# Reading a nanobody interface on an SCP2 domain, swap by swap

Let's begin with an aspartate. It sits on a helix of our target, an SCP2 domain-containing protein, and our starting nanobody gathers side chains from two loops around its negative charge. Everything we say about structure and binding comes from computer prediction, with nothing measured.

Here is the target: MPADDANPATMEPREFALLVKNTPTSELRRMMRGEKRTAVLDELFARMPSVFRAERARGLEAVVHWNVGDRPDGGTDVYELVISGGRCAISARPDREPGLTLTLGAVDFLQLVTGNAHALALVMRGKMRTKGDLALTAKFPSLFDIPRAGRPAAGSA

And here is the starting binder: QVQLQESGGGLVQAGGSLRLSCAASGNTDSILRMGWYRQAPGKERELVASITFRGATYYADSVKGRFTISRDNAKNTVYLQMNSLKPEDTAVYYCAAGDYSNGDYYGSWLGYFDYWGQGTQVTVSS

Folding the sequences together gives this model.
Amino acid sequence: MPADDANPATMEPREFALLVKNTPTSELRRMMRGEKRTAVLDELFARMPSVFRAERARGLEAVVHWNVGDRPDGGTDVYELVISGGRCAISARPDREPGLTLTLGAVDFLQLVTGNAHALALVMRGKMRTKGDLALTAKFPSLFDIPRAGRPAAGSA
Amino acid sequence: QVQLQESGGGLVQAGGSLRLSCAASGNTDSILRMGWYRQAPGKERELVASITFRGATYYADSVKGRFTISRDNAKNTVYLQMNSLKPEDTAVYYCAAGDYSNGDYYGSWLGYFDYWGQGTQVTVSS
């Protein structure tokens, strides 16, 4: 399946992860600069709570902003994730003051949320910038169980 | 809770147009996708069109090029502009919305909606 025909809303999460793994970076960038960007980002963020590990977030109240770059105009799209009451949800509008802001390009975001890259490696390589609460920053990756591309799923998405 | 109120249904001749509206109220900040379903007598309910909170759209093949979904963020309202109507478009049209806040896994979120309106009848006469 060509990358510009891919839609995570109609694909199994593991199939999308393999597509991202096997697609050249230049083609992924073209997809994320085109008309499919918003549909792809909206689906991936909407699915993010499904891999949330509530048992590791007992008592945690947090607002996280994801600034996703690689827009044709040089800007970012902001997605707001709220952790409250043992639940994780994406807000329709990113109106809350964040305790943590994560900034990365759209291709690096695809690699991260499909298990094709590690958050710490992205930070150490200067591909993802973090700003905010140090304790939350350190804890945040452990709050999600992202399935790995190319491995049998222990559970889906 | 989210409540959905449809309007704009009615009787129209084939080739005509109608505009459906759906106003959302309640906890609307949580809505990530809104859409329109239709159900003709004796048929299963089918997804006609949907729009995400950032404006990404989906259309069923049977309505592409004839129907347009849009939204007014300030009014928490979505619209379905239906042009070039055919007798086979006759159905009860339902507004639907999804908030996805509980994080449950689902295979395709295009068809996952938590809240439903009561429906509005569209009848296209030949």

We number sequentially along each chain, without an antibody scheme. Our aspartate is the target's D42, and the binder's T52, F53 and R54 in CDR2, along with W109 in CDR3, all meet it. CDR1 reaches the target's I90, A92 and R93, while CDR3 extends to its A9, P13 and R47. We compare each variant with the current lead, initially this starting design.

## F53Y and N102S

We make F53Y and N102S, and the predicted hold on the target is far looser. In CDR2, the binder's F53 rests against the target's D42, Y79 and A92, whereas N102 in CDR3 has no stable partner. The variant yields no reliable pose. An added hydroxyl may be hard to accommodate, but we can't separate the swaps.

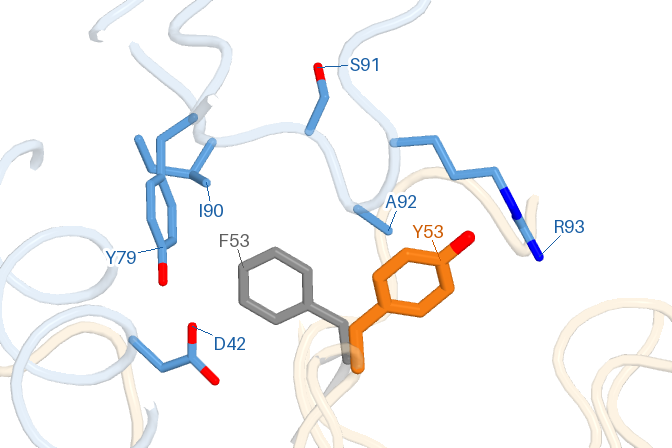
F53Y beside the target's D42, Y79 and A92, with the old side chain gray, the new one orange and target residues blue. Here and below, any dashes link polar atoms that lie close in one sampled model; the description keeps to bonds found in a majority of the models.

## D104Y and Y105P

Modelled with the target, the D104Y and Y105P variant seems a far stronger binder. In CDR3, D104 has no lasting contact, but Y104 hydrogen-bonds to the target's E43 and lies against A46 and R47. A tyrosine plausibly suits this helix, offering a broad ring and a hydrogen-bond donor where aspartate brings like charge toward E43.

Meanwhile, P105 gives up the old tyrosine's contact with the target's P13, and the pose shifts, bringing the binder's Y106 against R47. Either swap could contribute, and both enter the current lead.

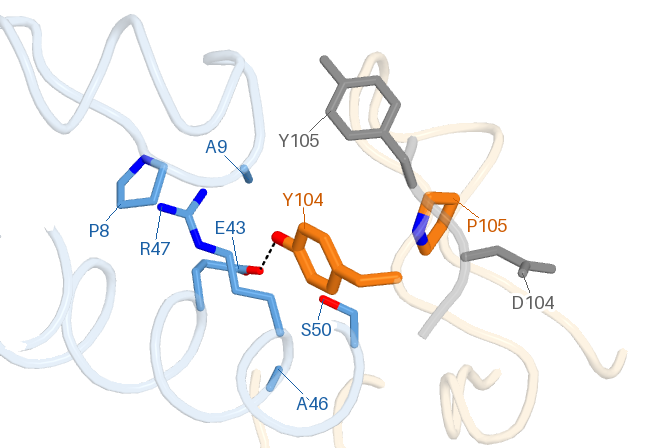
D104Y and Y105P, with the target's E43, A46, R47 and S50.

## G107Y

If we introduce G107Y, we expect the binder to bind much less strongly. This CDR3 glycine only brushes the target's A9 and T10. Tyrosine reaches E12, but the pose moves, and the binder's F53 and Y104 lose packing against I90 and A46 respectively. The new contact apparently costs more than it brings.

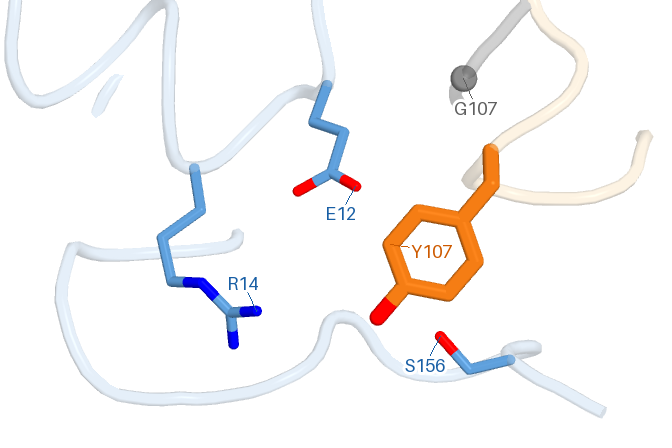
G107Y, with the target's E12 and R14.

## L32I and Y106W

For L32I with Y106W, the binding prediction is a heavy loss against the current lead. The binder's L32, in CDR1, nestles against the target's A46 and I90; its Y106 lies on P13 and R47 and hydrogen-bonds to S50. No trustworthy pose emerges. Isoleucine's earlier branch or tryptophan's larger ring could be a poor fit.

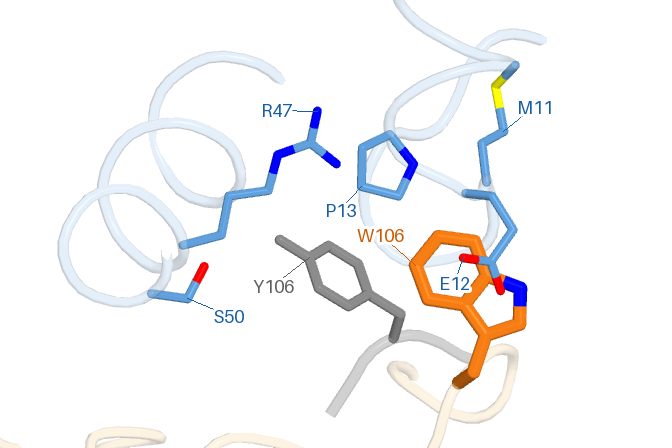
Y106W, with the target's P13, R47 and S50.

## S101T

With S101T, predicted affinity improves on the current lead. Serine at this CDR3 position makes no steady contact, while threonine hydrogen-bonds to the target's R87 and touches A89. It keeps the hydroxyl and adds a methyl, which may help seat it against the strand.

Elsewhere, the binder's Y104 gains a backbone hydrogen bond to S50 but loses packing on A46, and its R33 loses a salt bridge to E43. We carry T101 forward.

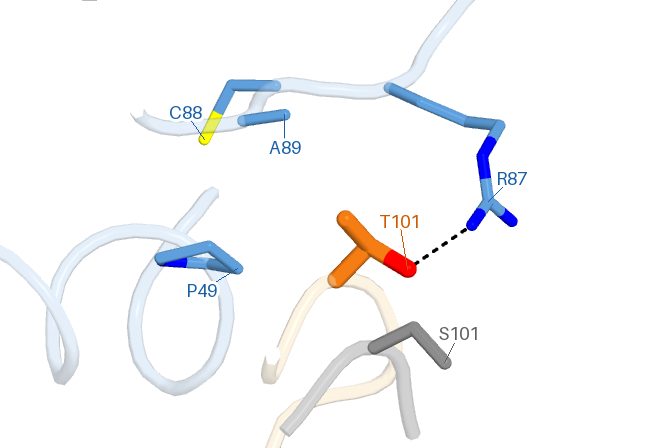
S101T, with the target's R87, C88 and A89.

## Y100W

Now we make Y100W, and the modelled grip is much looser. The binder's Y100, in CDR3, only grazes the target's A46 and P49, yet with tryptophan the complex cannot be placed with confidence. Such faint contacts don't explain the result; perhaps tyrosine supports the loop's shape.

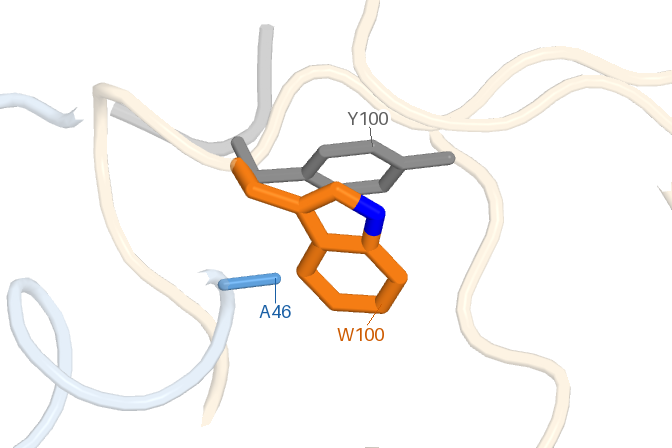
Y100W near the target's A46.

## D29N and G103R

The D29N and G103R variant appears, in the model, to be a weaker binder. In CDR1, D29 pairs backbone to backbone with the target's A92 and now forms a salt bridge with R96. Neutral asparagine keeps the pairing and adds hydrogen bonds to the A92 and R93 backbone, but loses the bridge.

In CDR3, R103 scarcely reaches the target, much like the glycine, and neighbouring Y104 loses its backbone bond to S50. Either loss might matter.

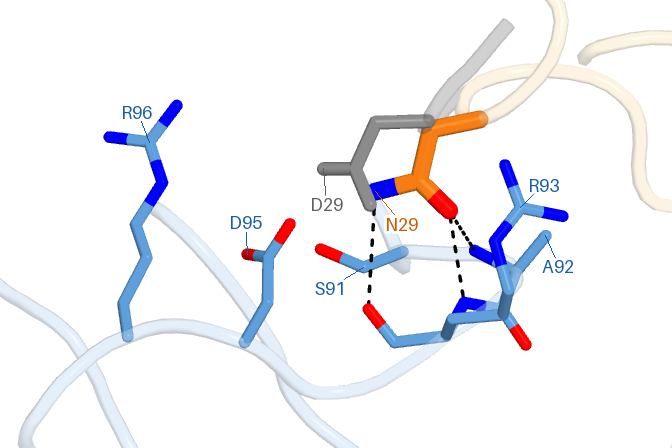
D29N, with the target's A92, R93 and R96.

## L32V

Give the binder L32V alone, and it is predicted to bind far less strongly. Leucine spans the target's A46 and I90, linking helix and strand; with valine, no dependable pose appears. Both are hydrophobic, so we infer that leucine's reach and shape matter, which would also fit the earlier isoleucine variant.

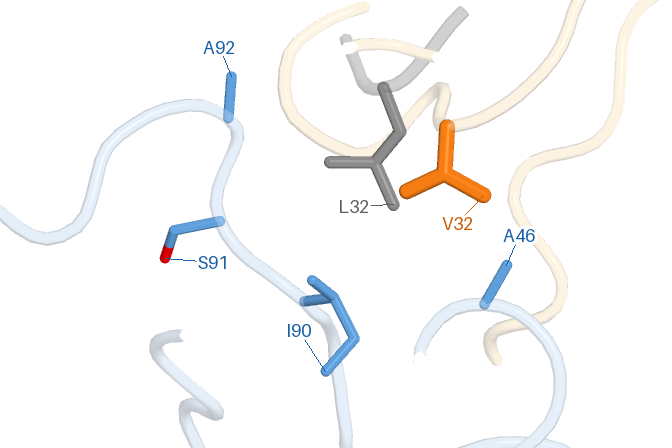
L32V, with the target's A46 and I90.

## D29T and Y100A

When we examine D29T with Y100A, computed binding falls far below the current lead. The binder's D29 engages the target's A92 and R96, and Y100 skims A46 and P49. The variant has no convincing pose. Threonine removes a charge and alanine removes a ring; a structural role for Y100 remains possible, though this pair can't establish it.

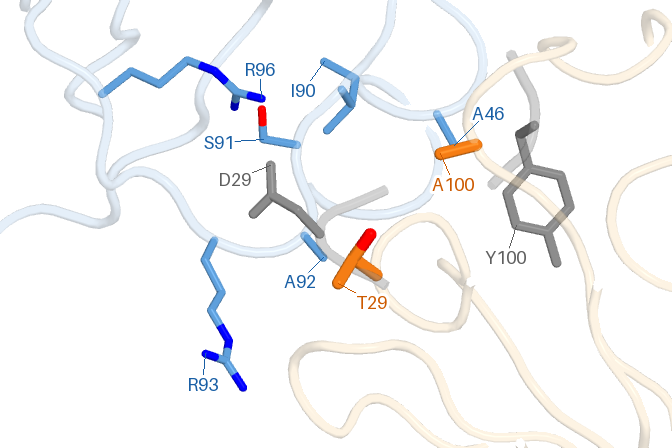
D29T and Y100A, with the target's A46, A92 and R96.

## I31F and T101W

With I31F and T101W, predicted affinity declines steeply. In CDR1, I31 brushes the target's A92, and phenylalanine finds no steady partner. W101 spreads over the target's V82, R87, C88 and A89, but lacks threonine's hydrogen bond to R87, and the binder's F53 loses its packing on D42. Covering more surface is no guarantee of a better design.

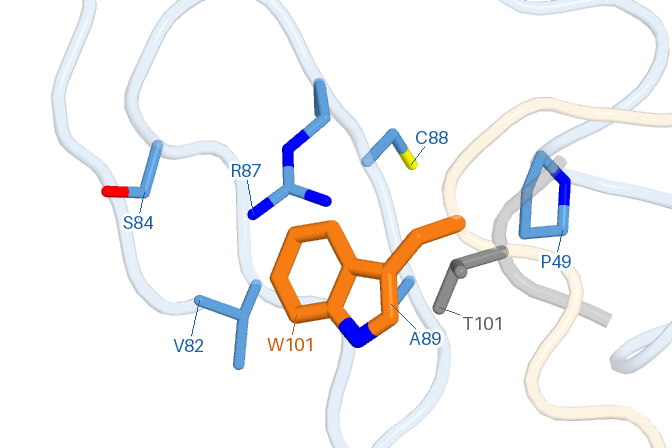
T101W, with the target's V82, R87, C88 and A89.

## R54H and G103T

We introduce R54H and G103T, and the computed hold slackens greatly. The binder's R54 lies along the target's D42 and Y79 and hydrogen-bonds to the V78 backbone, while G103 sits lightly by P49 and S50. No reliable pose results. Histidine may lack arginine's reach, or threonine may restrict a bend that glycine allows.

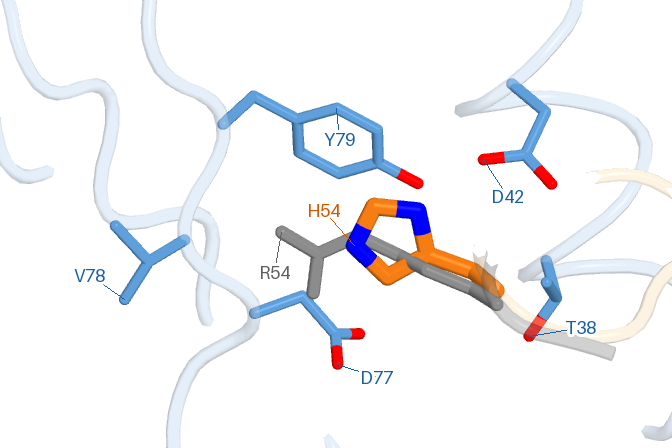
R54H, with the target's D42, V78 and Y79.

## Y104A and Y106E

In the modelled complex, the Y104A and Y106E variant looks a far weaker binder. The binder's Y104 lies on the target's R47, with backbone hydrogen bonds to R47 and S50; alanine merely grazes S50. Y106 covers M11, E12, P13 and R47 and bonds to the M11 and E12 backbone; glutamate holds none of these. Stripping both rings probably removes too much packing, and no steady salt bridge to R47 compensates.

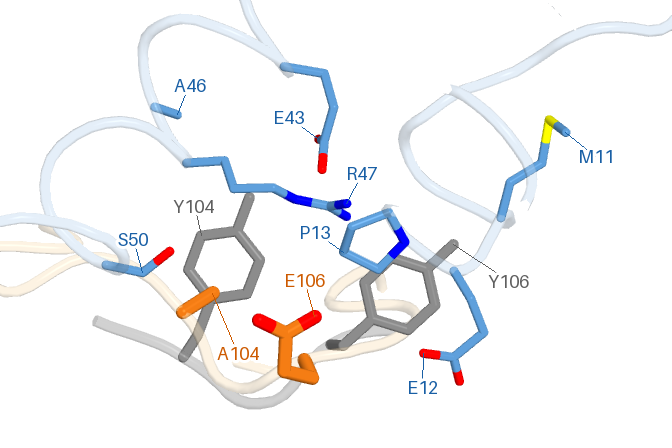
Y104A and Y106E, with the target's E12, P13, R47 and S50.

## A56M

If we make A56M, predicted binding is much weaker. This CDR2 alanine sits against T38 and A39 on the target's helix, and with methionine the model finds no credible arrangement. The likely reading is that a methyl fits this close approach and a long side chain crowds it.

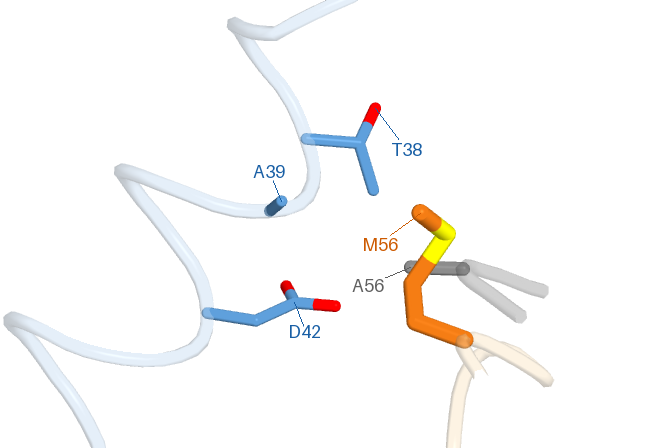
A56M, with the target's T38, A39 and D42.

## D29N and T52N

For D29N paired with T52N, the predicted result is a large loss in binding. The binder's N29 keeps the backbone pairing with the target's A92, without the R96 salt bridge. N52 touches and hydrogen-bonds to D42, as threonine does. However, the binder's A56 comes away from T38 and A39, and T101 loses its bond to R87. A swap can preserve its own contacts while others slip, though we can't say which swap is responsible.

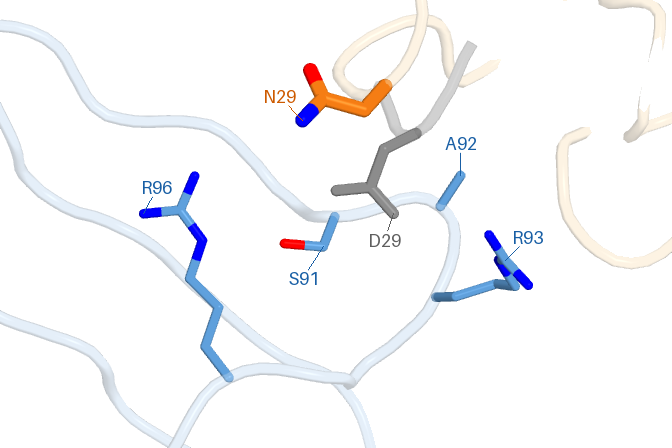
D29N, with the target's A92, R93 and R96.

## L32H and Y106D

With L32H and Y106D, expected affinity drops far beneath the current lead. The binder's L32 packs against the target's A46 and I90, and Y106 against P13 and its surroundings. The variant gives no dependable pose. Both swaps put more polar groups where nonpolar surface does the packing, so either could be costly.

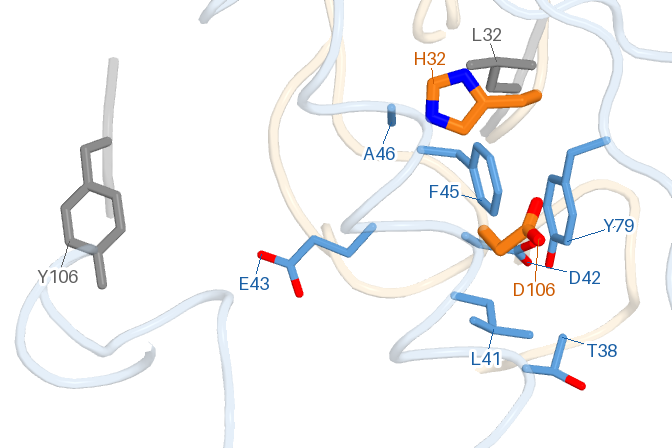
L32H and Y106D, with the target's D42, E43 and A46.

## R54W and W109N

We try R54W with W109N, and the predicted grip is far looser. The binder's R54 meets the target's D42, V78 and Y79, while W109 covers A9, E43 and A46. We get no trustworthy pose. One swap trades a flexible positive side chain for a rigid ring, and the other removes a broad packing surface; their effects remain entangled.

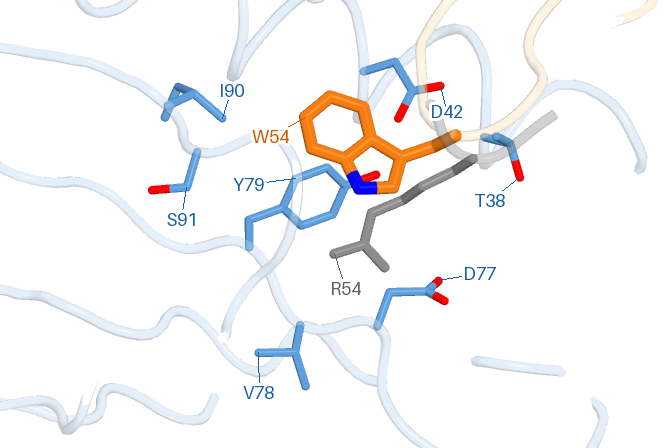
R54W, with the target's D42, V78 and Y79.

## S30N and Y106L

The S30N and Y106L variant, modelled on the target, seems a stronger binder. In CDR1, serine only brushes the target's I90, whereas asparagine hydrogen-bonds to its backbone, plausibly thanks to the longer reach. L106 gives up tyrosine's contacts with M11 and E12 but keeps P13 and R47, suggesting that a compact hydrophobic group suffices.

The binder's D29 also loses its R96 salt bridge, so that bridge looks dispensable. We can't divide the credit, and both swaps join the current lead.

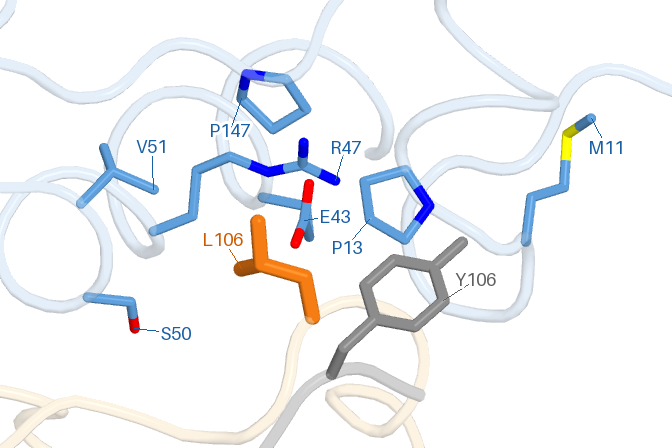
Y106L, with the target's M11, P13 and R47.

## R54I and G107D

Edit the binder with R54I and G107D, and we expect it to bind far less strongly. Isoleucine cannot supply R54's side-chain hydrogen bonding near the target's V78, and aspartate adds bulk and charge where G107 skirts the target's P8 to M11. No reliable pose emerges, and either swap could be the cause.

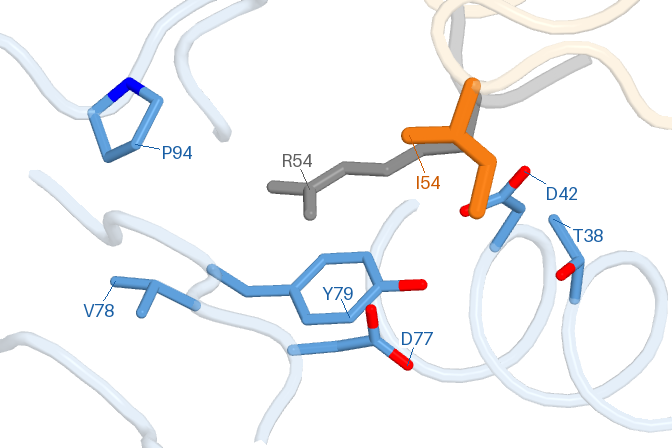
R54I, with the target's D42, V78 and Y79.

## What this target asks of a binder

Our best design carries S30N, S101T, D104Y, Y105P and Y106L. It is predicted to bind far better than the start, with a confidently modelled interface.

Here is its sequence: QVQLQESGGGLVQAGGSLRLSCAASGNTDNILRMGWYRQAPGKERELVASITFRGATYYADSVKGRFTISRDNAKNTVYLQMNSLKPEDTAVYYCAAGDYTNGYPLGSWLGYFDYWGQGTQVTVSS

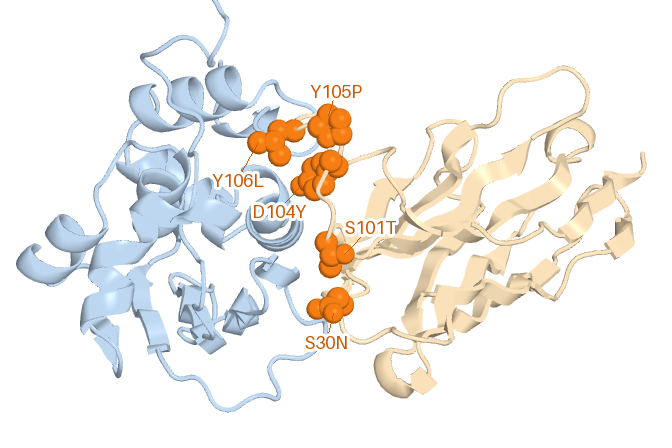
The final complex, with the target pale blue, the binder pale orange and side chains that differ from the start as orange spheres.

The predictions favor keeping the binder's T52, F53 and R54 around the target's D42, with a small A56 against T38 and A39. In CDR1, they favor leucine at 32 to span A46 and I90, with D29 and N30 hydrogen-bonding to the target's backbone at A92 and I90.

In CDR3, they favor tyrosine at 104 against the target's E43, A46 and R47, leucine at 106 against P13 and R47, and W109 across A9 and the helix. Threonine is preferred at 101, although its contacts are not among the steady ones in the final model.

As for what to avoid, the single swaps argue against shortening the binder's L32 or enlarging A56, Y100 or G107. Replacing R54 or placing an acid at 106 also fares badly, but only ever alongside another swap. Overall, the predictions favor well-fitted packing and hydrogen bonds to the target's backbone over sheer bulk.